# Reading a minibinder interface on MazZ

A single leucine stands out among the arginines and acidic side chains at this site on the target, a dATP/dGTP diphosphohydrolase MazZ domain-containing protein from Pseudomonadota. Facing it is a helical minibinder of 87 residues.

Target sequence: MFRLDLHLERQRRLSKRTFGPGSRAAGVIDHIRKELRELEEAPGDLAEWIDVVVLALDGAWRTGATPAQIIDALLAKQAKNEARSWPDWRTVPSDKAIEHNRADEPIDDSHMKLRE

Starting binder sequence: SARERFIASAEDPEAARQAAHIVLGLLSRGTSDFAAASEEEQEIVMRFFGDADNRSSFFRMMDEIGDDSSFDRAIPIFEGVFEKMAQ

In silico complex, binder last:
């Protein structure tokens, strides 16, 4: 039976042994950037998408998060996105990120700051 | 020791001691088979390691011990724990 938390333990062990301990934030981010360029060349290749997922999870455990915390954060993000208001995707260019609506956020008053 | 720190850090140190004793015993015998434990031992392990924080703490202990072959065997033992709990 597959368990994501046990898989994350396997991944952490391999990554720690192969790439060393610590946050490695800059290195992980650099690797993700390189992988995104490869993904643009092969967007239909599942393995290229999974490479990005694996790198993101490598960054996640290196924050000090346990497998349970990573899974809880994943579930919490899903629930939050489900609660958000999203624009009609047909109104957003297909090559651009679709971002959630921020209609209930405070009015941006940055122009008032400039009147000082 | 790694084991003593694991036990002391648990909310229920006696349960932690019992569960770790059983799993580490399986590992020292070179088995990856949870079913090799008695039904009573299986119940103790399932009760304690059903909690995700306790599992994470156990794998942090395994890191401190640093025995790769024991780590490799612990994964299928916990897969067996979950399989049994699903029954």
């Amino acid at each position: 039976m597959f368990r994501l938390d046990l898989h994350l333990e396997r991944q952490r062990r391999l990554s720690k042994r192969t790439f060393g301990p610590g946050s490695r934030a800059a290195g992980v981010i650099d690797h993700i950037r390189k992988e995104l360029r490869e993904l643009e060349e092969a967007p239909g290749d599942l393995a290229e998408w999974i490479d990005v997922v694996v790198l993101a999870l490598d960054g996640a455990w290196r924050t000090g998060a346990t497998p349970a915390q990573i899974i809880d954060a994943l579930l919490a993000k899903q629930a939050k996105n489900e609660a958000r208001s999203w624009p009609d995707w047909r109104t957003v260019p297909s090559d651009k990120a679709i971002e959630h609506n921020r209609a209930d956020e405070p009015i941006d008053d940055s122009h008032m700051k400039l009147r000082e | 020791s790694a084991r003593e720190r694991f036990i002391a850090s648990a909310e229920d140190p006696e349960a932690a001691r019992q569960a770790a004793h059983i799993v580490l015993g399986l590992l020292s015998r070179g088995t990856s088979d949870f079913a090799a434990a008695s039904e009573e031992e299986q119940e103790i392990v399932m009760r304690f390691f059903g909690d995700a924080d306790n599992r994470s703490s156990f794998f942090r202990m395994m890191d401190e011990i640093g025995d790769d072959s024991s780590f490799d065997r612990a994964i299928p033992i916990f897969e067996g724990v979950f399989e049994k709990m699903a029954q």

Nothing here is measured in a lab: all structures and outcomes are computed predictions. Each variant changes the template, meaning the best binder so far, and is compared with it. At the start, binder helices 4 and 5 lie against the target helix that carries this leucine, Leu6.

## 1. p.Phe71Asp

The binder is changed by p.Phe71Asp, and predicted binding is impaired. In helix 5, binder Phe71 rests against target Glu9 and Arg13. With aspartate there, the binder cannot be placed reliably, plausibly because a broad ring gives way to a short acid near a glutamate. The template keeps phenylalanine.

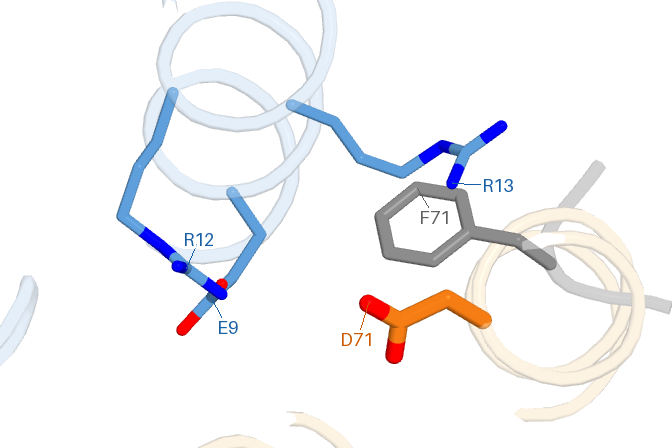
Close-up of p.Phe71Asp, with the old side chain gray, the new one orange, and target Glu9, Arg12 and Arg13 blue. These views use one predicted model apiece and draw its polar contacts as dashes; the discussion ignores those that don't recur across predictions.

## 2. p.Phe59Ser

The change p.Phe59Ser renders the binder far less potent in the prediction. Binder Phe59, in helix 4, lies against target Leu6 and Glu9. Serine is probably too small and polar to cover that surface, and no dependable complex emerges. The change is dropped.

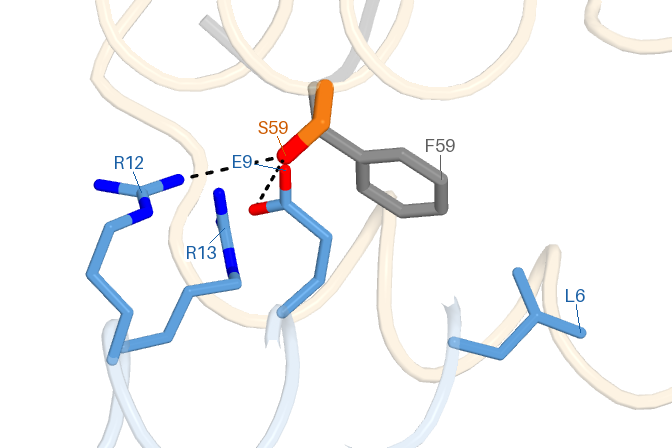
The p.Phe59Ser change beside target Leu6, Glu9, Arg12 and Arg13.

## 3. p.Phe59His and p.Phe71Trp

Pairing p.Phe59His with p.Phe71Trp gives a large predicted impairment. The original rings together cover target Leu6, Glu9 and Arg13, whereas the variant's placement is uncertain. Histidine is more polar and tryptophan bulkier, so simply having rings seems insufficient, though neither change can be blamed alone. Both are discarded.

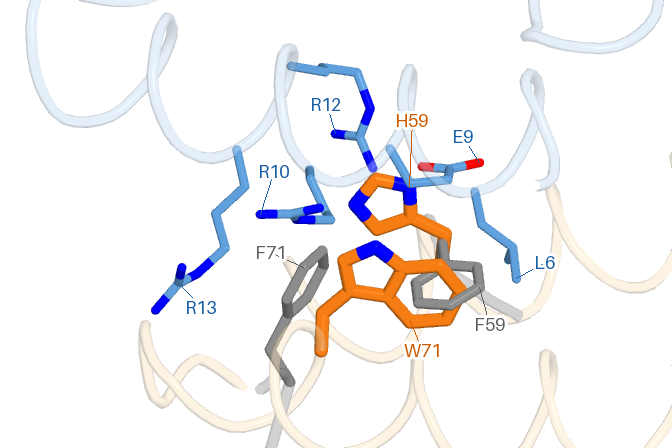
The p.Phe59His and p.Phe71Trp variant laid onto the template's pose, with target Leu6, Glu9, Arg10, Arg12 and Arg13.

## 4. p.Phe82Tyr

For p.Phe82Tyr, the forecast is about the same affinity. Binder Phe82, in helix 5, contacts target Arg3 and Leu6. Tyrosine preserves this and also reaches target Asp5, forming a hydrogen bond. Elsewhere, binder Glu79 meets target Leu6, and binder Arg55 is no longer near target Arg3. The new bond may only repay the cost of taking polar groups out of water. The template stays as it is.

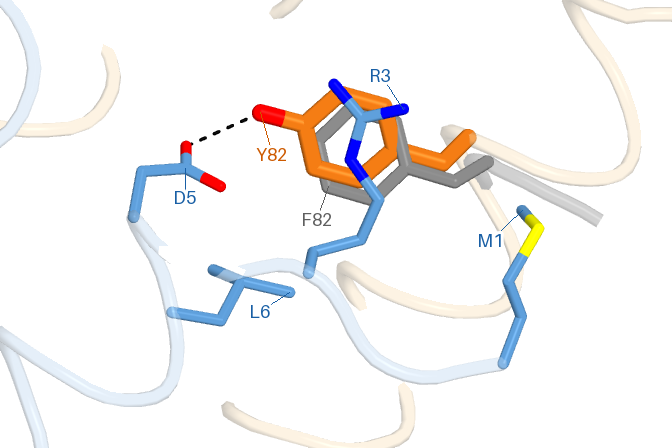
The p.Phe82Tyr change with target Met1, Arg3, Asp5 and Leu6.

## 5. p.Ala52Asp

The modelled interaction between the target and the p.Ala52Asp variant benefits. Binder Ala52, in helix 4, only grazes target Ala68, while aspartate settles against it. The fuller contact may help, but the acid also approaches the like charge of target Asp5, so the contacts do not fully explain the gain. Asp52 enters the template.

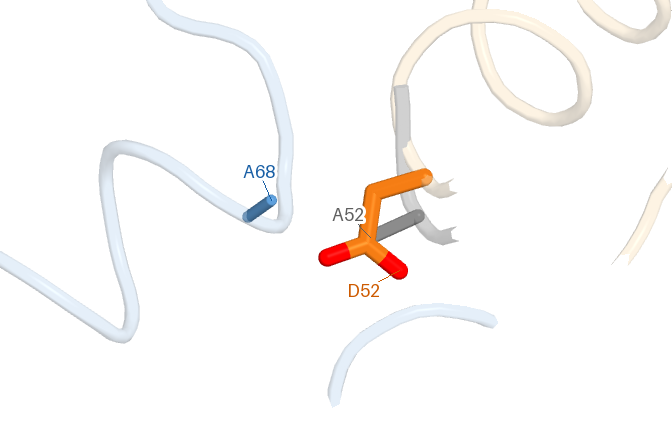
The p.Ala52Asp change beside target Ala68.

## 6. p.Phe82Asp

When p.Phe82Asp is introduced into the template, predicted binding declines sharply. The ring that lay against target Arg3 and Leu6 is gone, and the binder finds no convincing position. Unlike tyrosine, aspartate offers a leucine almost no nonpolar surface, which may explain the difference. Binder Phe82 stays.

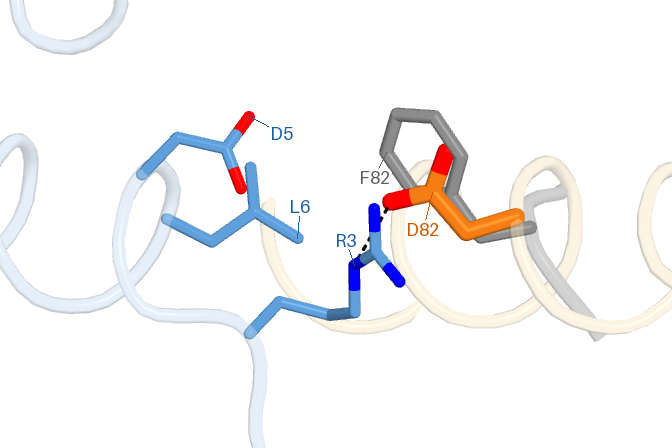
The p.Phe82Asp change with target Arg3, Asp5 and Leu6.

## 7. p.Asp53Met and p.Ser69Val

The binder is changed by p.Asp53Met and p.Ser69Val, and a severe predicted impairment follows. Neither binder Asp53 in helix 4 nor Ser69 in helix 5 holds a steady target contact, yet the variant cannot be docked with confidence. The contacts do not explain this, although an effect on the binder's own fold is conceivable. Neither change is kept.

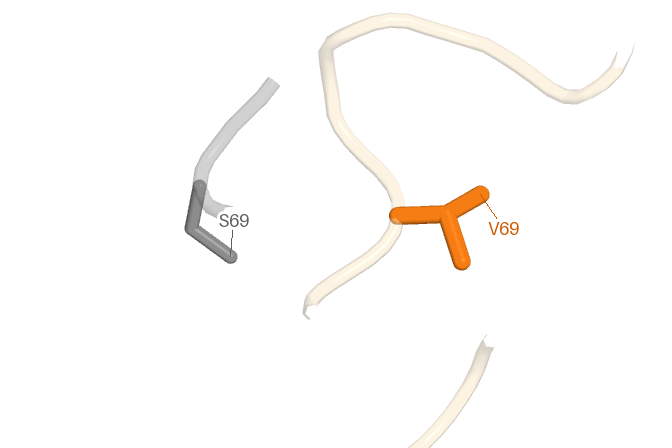
The p.Ser69Val change, with the variant laid onto the template's pose and no target residue close enough to draw.

## 8. p.Ala15Glu

The change p.Ala15Glu leaves the binder with about the same expected potency. Binder position 15, in helix 2, makes no lasting target contact with either side chain, so the added charge presumably has no partner there. The template retains alanine.

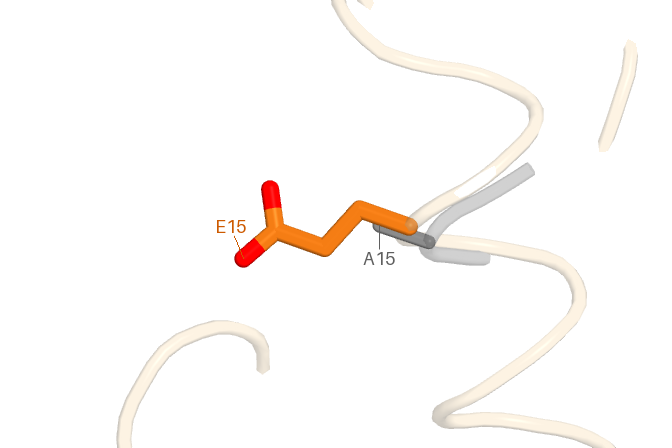
The p.Ala15Glu change, with no target residue near enough to draw.

## 9. p.Glu43Arg

Against this target, p.Glu43Arg is a probable wash in the prediction. Neither glutamate nor arginine at binder position 43, in helix 3, engages the target consistently, which likely explains why even a charge reversal is tolerated. It is not carried forward.

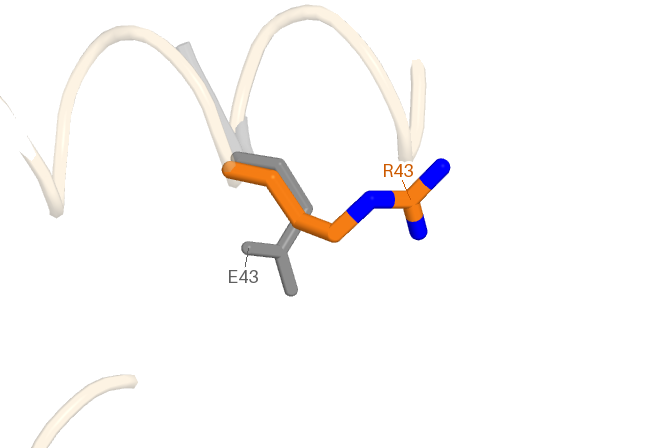
The p.Glu43Arg change, with no target residue within drawing range.

## 10. p.Phe82Gln

For p.Phe82Gln, the forecast is a loss of affinity. Glutamine stays against target Arg3 and hydrogen-bonds to it, but lacks the ring's contact with target Leu6. Since tyrosine keeps that contact and is tolerated, covering the leucine appears more valuable than adding a polar bond. The template is unchanged.

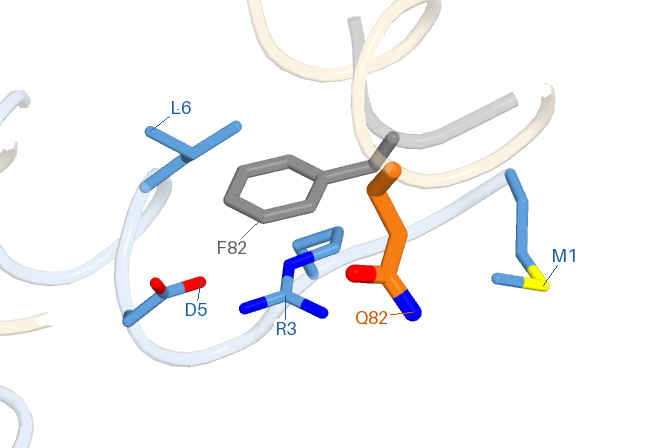
The p.Phe82Gln change with target Met1, Arg3, Asp5 and Leu6.

## 11. p.Phe78Arg and p.Phe82Leu

The modelled interaction between the target and the variant carrying p.Phe78Arg and p.Phe82Leu suffers greatly. Both helix 5 rings touch target Leu6 in the template, and without them no reliable arrangement appears. Arginine would bring charge to a nonpolar contact, and leucine offers less surface than phenylalanine, but their effects cannot be separated. Both rings stay.

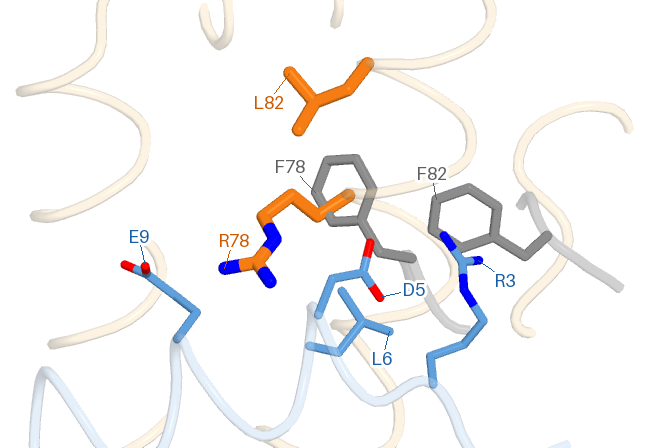
The p.Phe78Arg and p.Phe82Leu changes with target Arg3, Asp5, Leu6 and Glu9.

## 12. p.Arg55Glu

When p.Arg55Glu is introduced into the template, predicted binding falls steeply. Binder Arg55, in helix 4, forms a salt bridge with target Asp5 despite lying near target Arg3. With glutamate, the binder's placement becomes uncertain. Turning that bridge into a repulsion probably outweighs any attraction to the target arginine. The change is dropped.

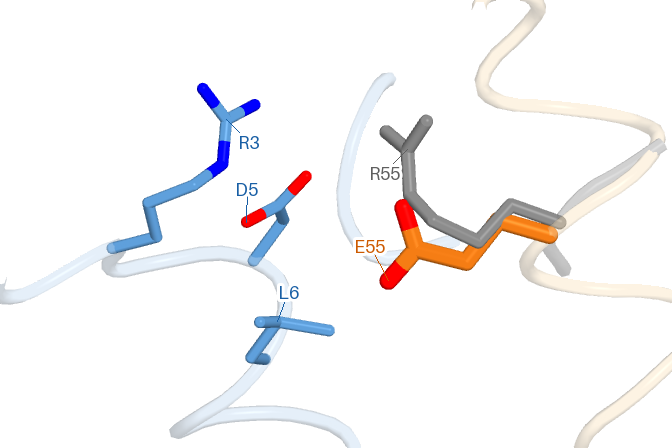
The p.Arg55Glu variant laid onto the template's pose, with target Arg3, Asp5 and Leu6.

## 13. p.Asp63Asn

The binder is changed by p.Asp63Asn, and weaker predicted binding follows. Binder Asp63, in helix 4, makes a salt bridge with target Arg12, whereas asparagine merely brushes target Arg12 and Arg13. The two side chains are almost the same size, which points to charge as the useful property. Aspartate stays.

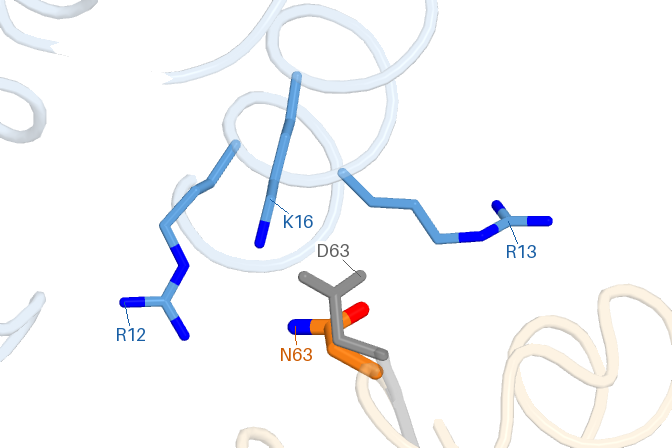
The p.Asp63Asn change with target Arg12, Arg13 and Lys16.

## 14. p.Ser56His and p.Arg60Lys

Together, p.Ser56His and p.Arg60Lys render the binder more potent in the prediction. In helix 4, binder Ser56 contacts target Thr66. Histidine keeps that contact, extends to target Pro67 and Glu9, and hydrogen-bonds to the glutamate. Binder position 60 only skims target Arg12 before and after, while binder Ile75 gains contact with target Leu6. Histidine's longer reach is an appealing explanation, but no variant isolates it. Both changes enter the template.

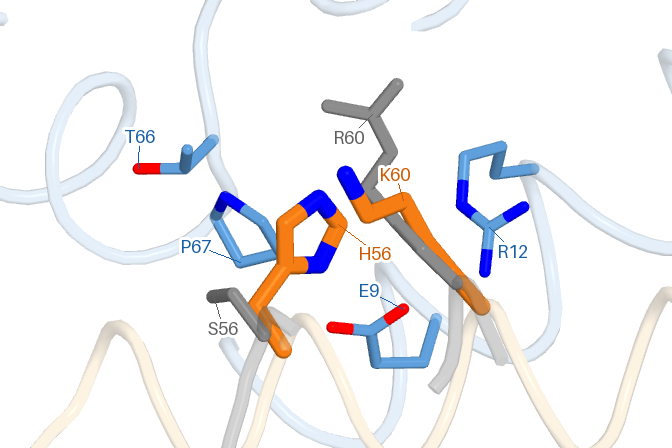
The p.Ser56His and p.Arg60Lys changes with target Glu9, Arg12, Thr66 and Pro67.

## 15. p.Phe59Trp and p.Phe82Gln

Combining p.Phe59Trp with p.Phe82Gln gives a predicted impairment. Binder Trp59 still lies against target Leu6 and Glu9. Binder Gln82 touches target Arg3 and hydrogen-bonds to target Asp5, but again gives up the leucine. Elsewhere, binder His56 reaches target Arg12, and binder Asp52 and Arg55 lose their like-charged target neighbours. Glutamine alone was unfavorable in an earlier template and could account for this result, leaving tryptophan's effect unresolved. Neither is adopted.

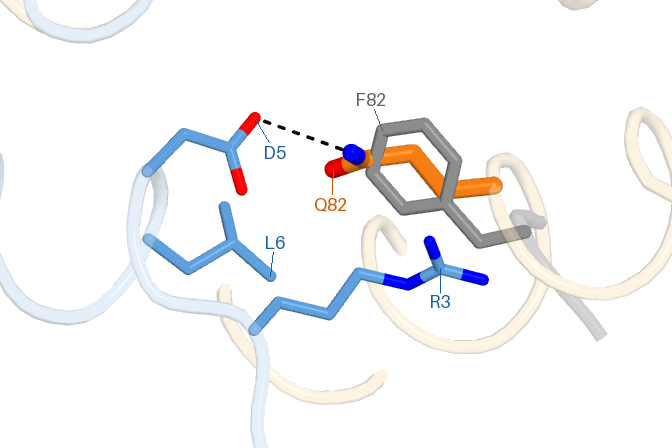
The p.Phe82Gln change with target Arg3, Asp5 and Leu6.

## 16. p.Gly66Ala

For p.Gly66Ala, the forecast is a gain in affinity. Binder Gly66, in the loop between helices 4 and 5, hardly meets target Arg13, while alanine makes a backbone hydrogen bond to it. A methyl group cannot form that bond, so it may help by restricting the loop to a suitable shape. Binder Ile75 loses its contact with target Leu6. The alanine joins the template.

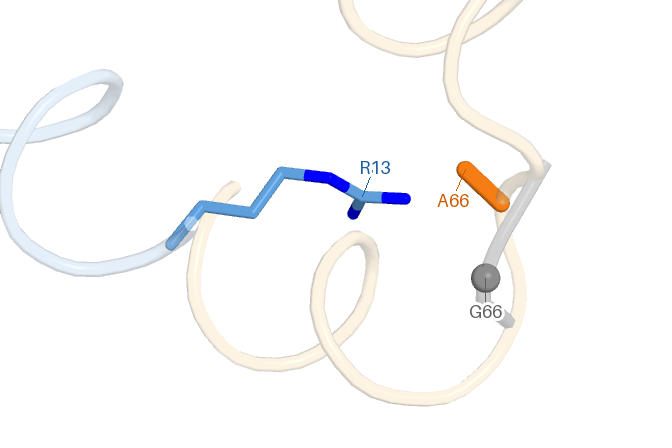
The p.Gly66Ala change beside target Arg13.

## 17. p.Phe71Glu

The modelled interaction between the target and the p.Phe71Glu variant suffers badly. In this template, binder Phe71 spans target Glu9, Arg10 and Arg13. Glutamate contacts only the last, forming a salt bridge. Binder Met62 loses its backbone hydrogen bond to that arginine, although binder Ile75 regains target Leu6. As with aspartate earlier, an acid seems a poor substitute for a ring lying across long side chains. The change is dropped.

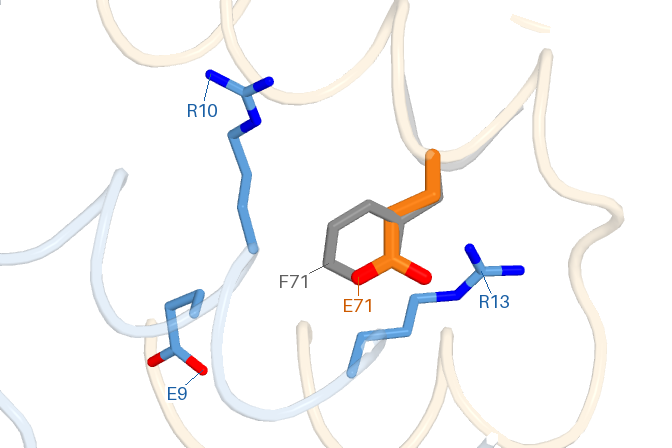
The p.Phe71Glu change with target Glu9, Arg10 and Arg13.

## What this target wants from a binder

The best design overall is variant 16, which carries p.Ala52Asp, p.Ser56His, p.Arg60Lys and p.Gly66Ala. It is predicted to bind far better than the start, and its interface is modelled with confidence.

Final binder sequence: SARERFIASAEDPEAARQAAHIVLGLLSRGTSDFAAASEEEQEIVMRFFGDDDNRHSFFKMMDEIADDSSFDRAIPIFEGVFEKMAQ

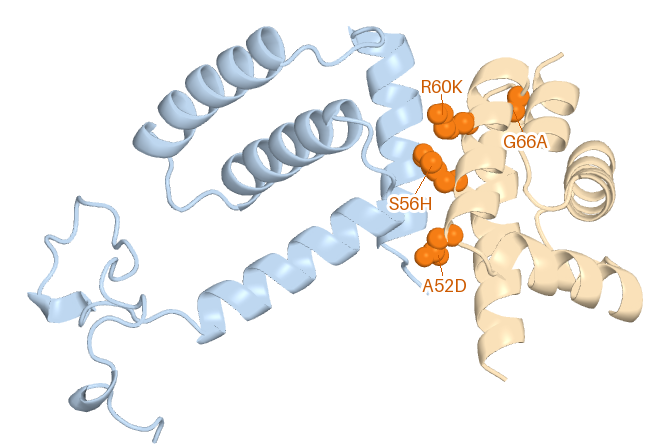
The whole final complex, with the target pale blue, the binder pale orange, and side chains that differ from the start as orange spheres.

The predictions favor an aromatic centre despite the site's many charges. Binder Phe59, Phe78 and Phe82 surround target Leu6, while binder Phe71 lies across target Glu9, Arg10 and Arg13, with binder Ile75 alongside. Tyrosine serves about equally at binder position 82, and position 78 is tested only in combination.

Around that centre, they favor a positive side chain at binder position 55 for target Asp5 and an acid at 63 for target Arg12. Binder Asp68 bridges to target Arg13 and Arg17 but is untested. They also favor binder Asp52, His56 together with Lys60, and Ala66 in the loop.

The predictions argue against acids at binder positions 55, 71 and 82, serine at 59, glutamine at 82 and asparagine at 63, and against pairing Met53 with Val69. Above all, they discourage trading an interface ring for a hydrogen bond or salt bridge.